# Minibinder changes against a Streptomycetaceae TetR regulator

The target was a TetR family transcriptional regulator from Streptomycetaceae.

Target sequence: MTGEPAPATDRPAPATTRPARDPASARRRRAPRGSLNRERVLTAAVDLLDHAGPDAFTMRALATRLGVGTMAVYSHFRGKDEIVDAVRERLFGEVELPPRGSGATPREEARALCLAVYRLLAEHPSVLRLVTVRPVHGDEGTAVVDRLLGLMLRAGLGRRDAARAQTALMQYTVGSALWAARGRQAAACAPRATAAPGKPVDPGDSEEPGASGDLGTPAGSDRATRLRARLAALPAERYPYLTDLADEVAAAQNGRDHGTEQYEHGLDALLDGLLAGAGQG

Starting binder sequence: GDDDDDDLSKKRKEAYELFDSFKDVYDMLKERGSDKAARINLNSFIVTFDYLFGDDLEDELEYFLRLFN

All structures and binding outcomes described here were computed predictions, not measurements.

## The binder's first and second helices

Trial 1 changed the binder's Leu29 to Phe, Ile40 to Ala and Asn43 to Val, and the result was expected to be a much weaker binder than the starting design. Leu29 had rested against target Gly273 and Leu274, and Ile40 against target Tyr172, Gly266 and Ala269, while Asn43 had no consistent partner. The variant could not be placed reliably. Crowding at position 29 or a cavity at 40 may have contributed, but neither was tested alone.

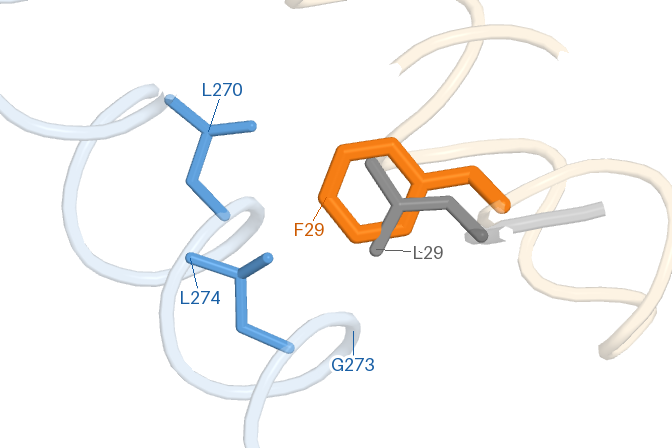
Leu29 to Phe, with the old side chain in gray, the new one in orange, and target Leu270, Gly273 and Leu274 in blue. Here and below, any dashes link polar atoms that lie close in one sampled model; the description keeps to bonds found in a majority of the models.

In trial 2, Tyr51 to Ser was expected to give a weaker binder. The tyrosine had lain against target Arg129 and Leu178, whereas serine kept only Leu178. The short side chain probably could not cover the surface that the aromatic ring had spanned.

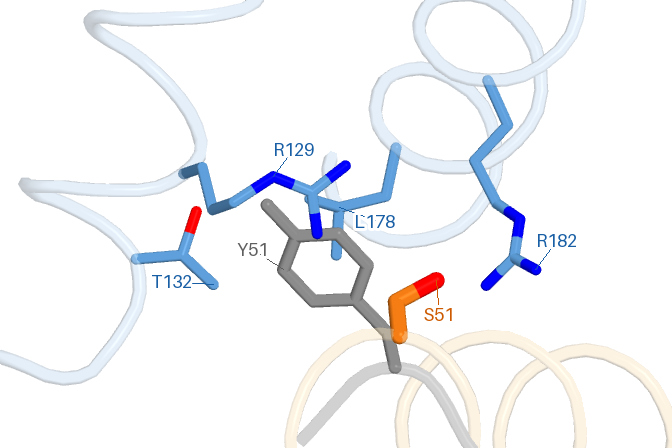
Tyr51 to Ser, with target Arg129, Thr132, Leu178 and Arg182.

A weaker binder was also expected from trial 3, Ile40 to His. Isoleucine had supplied a branched hydrocarbon to the patch formed by target Tyr172, Gly266 and Ala269. The variant's position was uncertain, but a flat, polar imidazole plausibly suited this largely nonpolar patch less well.

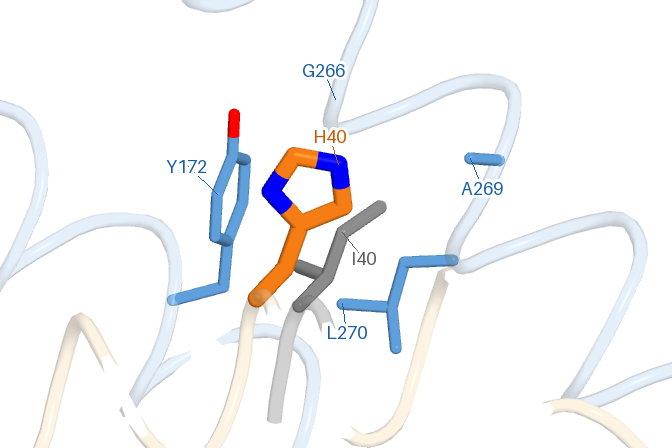
Ile40 to His, with target Tyr172, Gly266, Ala269 and Leu270.

Trial 4, Asn43 to Ser, left the expected binding about the same. Neither side chain held a lasting contact with the target, which probably explained the tolerance. The starting design remained the running best.

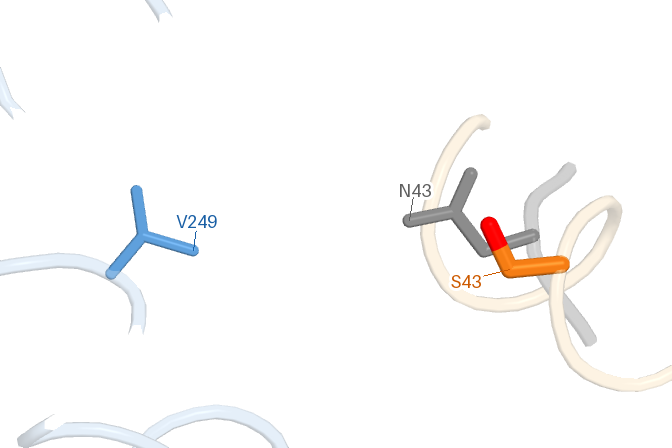
Asn43 to Ser, with target Val249.

Trial 5 combined Arg32 to Gln, Leu52 to Gly and Leu61 to Asn, and was expected to yield a far weaker binder. Arg32 had formed a salt bridge with target Asp161 and hydrogen bonds to the backbone of target Leu274 and Ala276. Leu52 had touched target Thr132, and Leu61, in the third helix, target Arg230. No dependable complex emerged, and the loss of the charge could not be separated from the loss of the leucines.

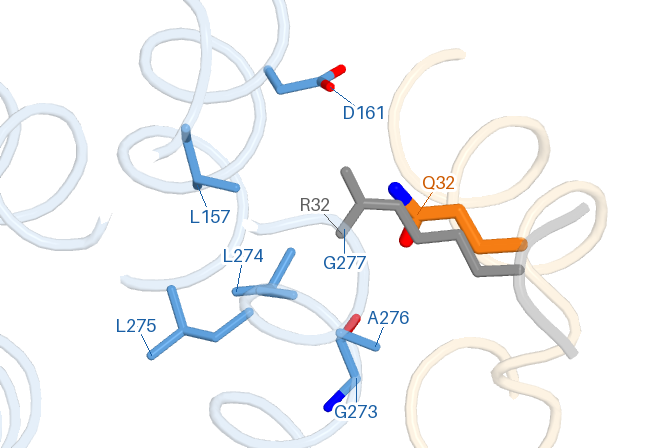
Arg32 to Gln, with target residues including Asp161, Leu274 and Ala276.

With Ala37 to Trp in trial 6, the design was expected to be a much weaker binder. The alanine had sat directly against target Leu270. A spot reached by a methyl group probably had no room for an indole ring, although the variant's placement was too uncertain to confirm a clash.

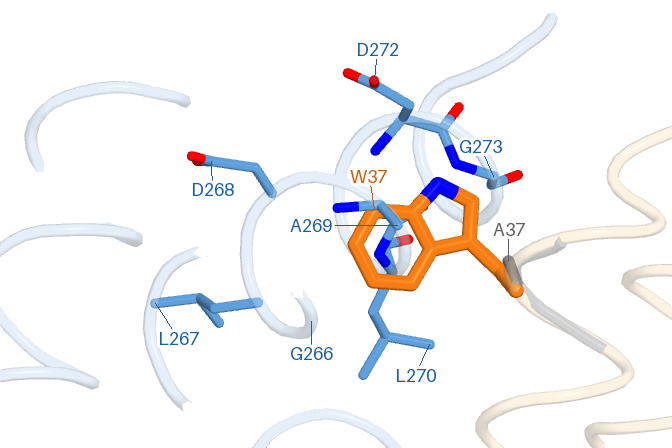
Ala37 to Trp, laid onto the earlier design's pose, with target residues including Ala269, Leu270 and Gly273.

## Polar contacts and the packing around them

Trial 7 changed Asp50 to Arg, which was expected to make a stronger binder and was carried forward in the running best. Asp50 had formed salt bridges with target Arg182 and Arg223, whereas the new arginine only grazed Arg182. Next door, binder Tyr51 gained a contact with target Thr132. That closer packing may have helped, but the contacts did not really explain why trading salt bridges for a like charge was favored.

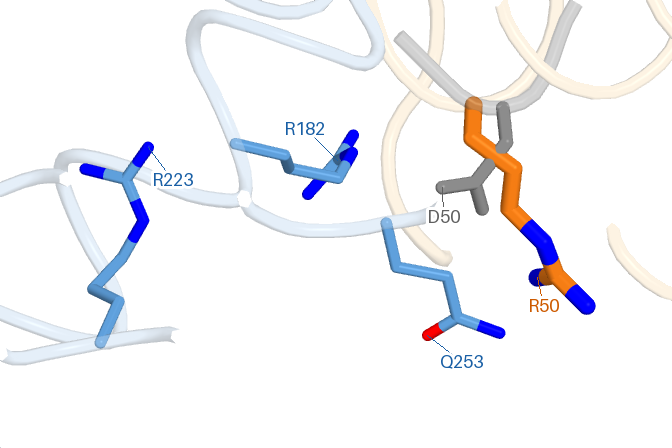
Asp50 to Arg, with target Arg182, Arg223 and Gln253.

Leu29 to Ile, Ile40 to Leu and Tyr51 to Ile came together in trial 8, giving a design expected to be a much weaker binder than the new running best. Leu29 had contacted target Leu274, Ile40 target Tyr172 and Gly266, and Tyr51 target Arg129, Thr132 and Leu178. The variant had no clear placement. All the replacements were hydrophobic, suggesting that branching or reach mattered in at least one of these positions.

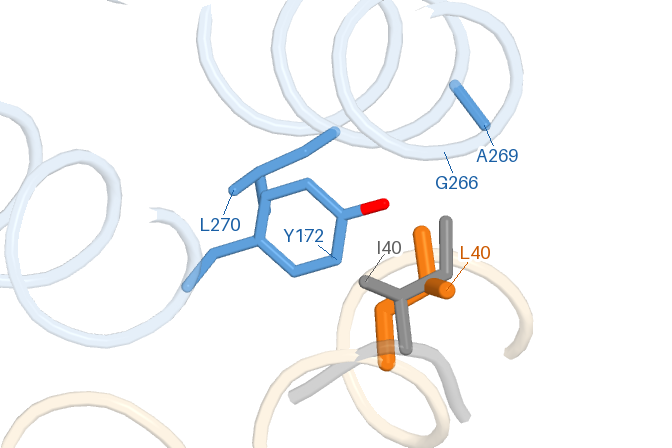
Ile40 to Leu, with target Tyr172, Gly266, Ala269 and Leu270.

In trial 9, Ser21 to Lys alone was expected to produce a far weaker binder. The serine had hydrogen bonded to target Gln171, and with lysine the binding arrangement became uncertain. Lysine can also donate hydrogen bonds, but its long, charged side chain probably fitted poorly where a small hydroxyl had served.

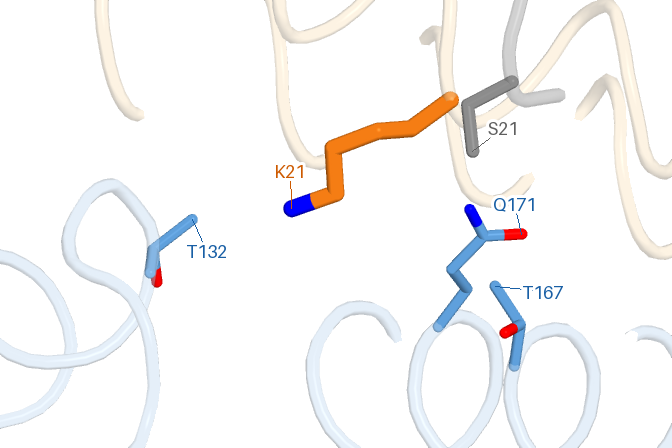
Ser21 to Lys, with target Thr132, Thr167 and Gln171.

Trial 10 changed Phe22 to Val, Ala37 to Ile and Tyr51 to Trp, and a much weaker binder was expected. Phe22 had leaned on target Gln171, Ala37 on target Leu270, and Tyr51 on target Arg129, Thr132 and Leu178. The new contacts could not be trusted. Crowding at position 37 would have agreed with trial 6, but losing the ring at 22 or enlarging it at 51 could also have hurt.

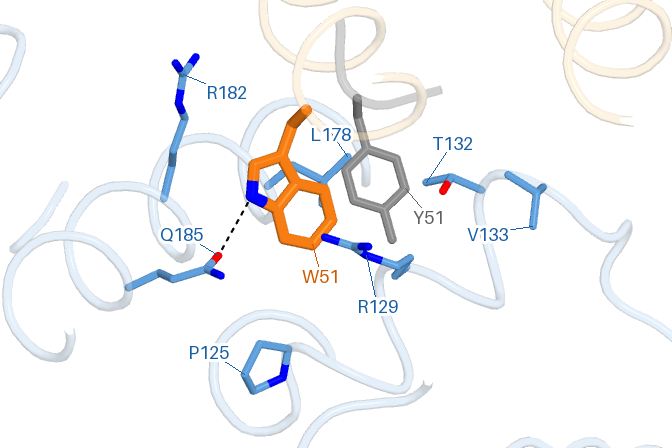
Tyr51 to Trp, with target residues including Arg129, Thr132 and Leu178.

Ala37 to Phe, in trial 11, was likewise expected to give a much weaker binder. Where alanine had fitted against target Leu270, phenylalanine left no convincing complex. Together with the tryptophan result, this suggested a tight size limit at position 37.

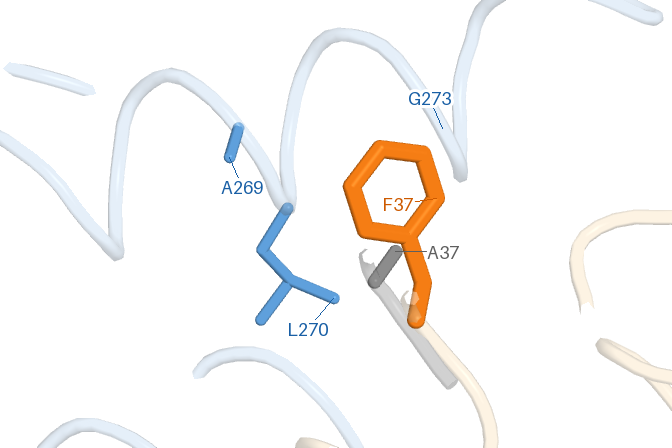
Ala37 to Phe, with target Ala269, Leu270 and Gly273.

Trial 12 brought Ser21 to Ala, Asp24 to Glu and Val47 to Leu, and the expectation was a far weaker binder. Ser21 had hydrogen bonded to target Gln171, Asp24 had paired with target Arg164, and Val47 had nestled against target Leu178 and Trp179. The changes removed a hydroxyl, lengthened an acid and moved a branch point outward. With no reliable structure for the variant, their separate effects remained unknown.

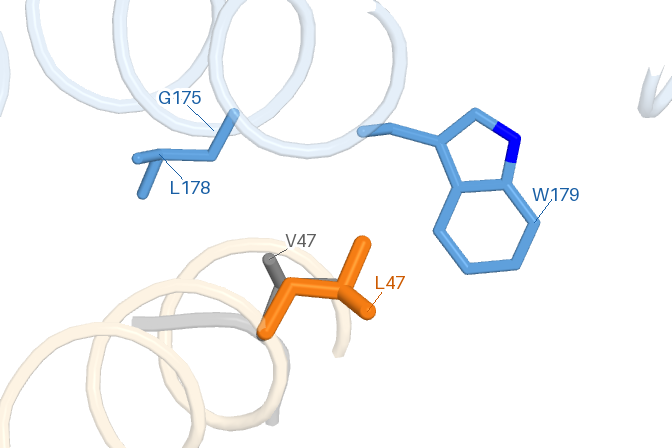
Val47 to Leu, with target Gly175, Leu178 and Trp179.

## Along the target helix from Asp161 to Trp179

In trial 13, Asn41 to Ile was expected to make a much stronger binder, and it joined Arg50 in the running best. Asparagine had hydrogen bonded to target Gln171, while isoleucine instead packed against target Ala168 and Leu270. Covering these nonpolar side chains was probably worth more than the hydrogen bond, since an amide pays a price for leaving water.

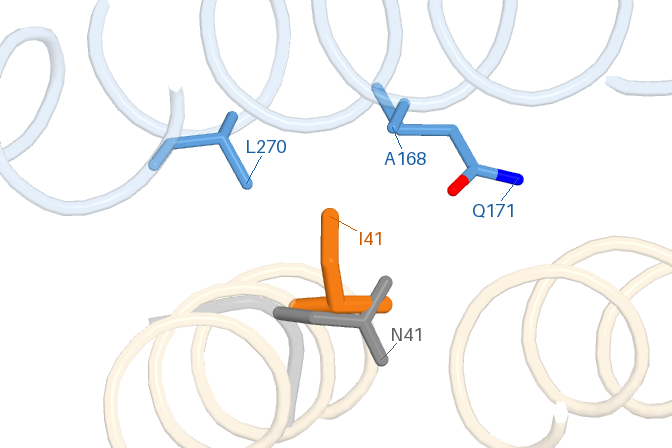
Asn41 to Ile, with target Ala168, Gln171 and Leu270.

Trial 14 changed Asp24 to Asn, Ile41 to Leu and Ser44 to Ala, and this design was expected to be a much weaker binder. Neutral Asn24 lost the salt bridge to target Arg164 and scarcely reached it. Leu41 kept target Ala168 but lost Leu270. Ala44 settled against target Tyr172, where serine had only brushed Gln171 and Tyr172. Elsewhere, binder Val25 gained contact with target Arg164, and binder Leu29 with target Gly273. The lost salt bridge, the poorer fit at 41, or both plausibly outweighed these gains.

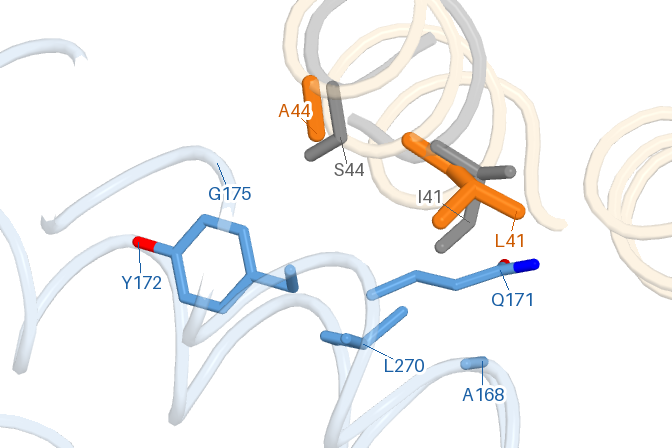
Ile41 to Leu and Ser44 to Ala, with target residues including Ala168, Gln171, Tyr172 and Leu270.

Trial 15 combined Val25 to Thr, Arg32 to Lys and Val47 to Ile; a stronger binder was expected, and all three changes were kept. Thr25 preserved valine's contacts with target Thr167 and Ala168 and added packing and a hydrogen bond to Gln171. Arg32 had by then been hydrogen bonding to the backbone of target Leu274 and Ala276 without its earlier salt bridge to target Asp161. Lys32 gave up those bonds and restored the bridge.

Ile47 retained target Leu178 and Trp179 and also reached Gly175. Binder Met28 gained target Leu274, and binder Leu29 gained target Gly273. Threonine and isoleucine both keep valine's branching near the backbone, which may have preserved the fit, but no single change could take the credit.

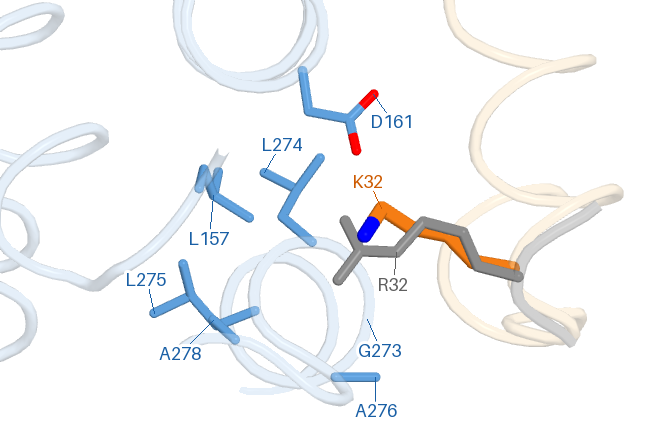
Arg32 to Lys, with target residues including Asp161, Leu274 and Ala276.

## The interface as a whole

The overall best design came from trial 15 and was expected to be a much stronger binder than the start. It carried Val25 to Thr, Arg32 to Lys, Asn41 to Ile, Val47 to Ile and Asp50 to Arg. Its interface was confidently predicted and rested on the first two helices and the loop between them, without the third helix's original contacts.

Final binder sequence: GDDDDDDLSKKRKEAYELFDSFKDTYDMLKEKGSDKAARIILNSFIITFRYLFGDDLEDELEYFLRLFN

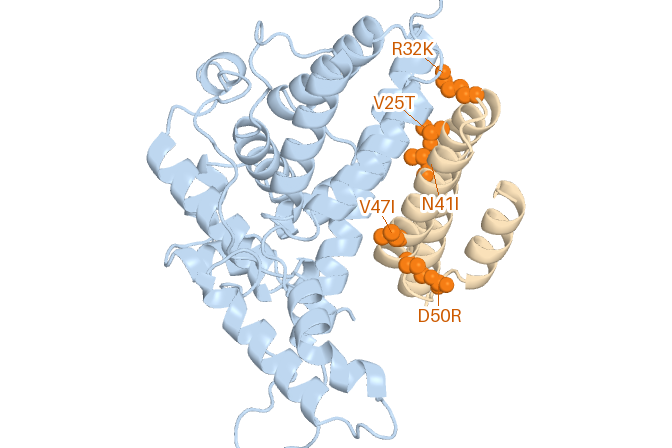
The final complex, with the target in pale blue, the binder in pale orange and side chains that differ from the start as orange spheres.

The predictions favored closely fitted nonpolar side chains along the binder's second helix. Single changes supported isoleucine at 41 against target Ala168 and Leu270, a small alanine at 37 against Leu270, isoleucine at 40 against Tyr172, and tyrosine at 51 near Leu178. Binder Leu29, Ile47 and Leu52 extended this packing, though these positions were only changed alongside others.

On the first helix, the favored design offered small hydroxyl side chains at 21 and 25 to target Gln171, with binder Phe22 packed alongside. It also placed an acid at 24 opposite target Arg164 and a base at 32 opposite target Asp161. Position 43 tolerated serine, and the salt bridges at 50 were dispensable.

The predictions argued against bulk at 37, lysine at 21, histidine at 40 and serine at 51. Swaps between leucine and isoleucine also called for caution, as they appeared only in combinations expected to bind much more weakly.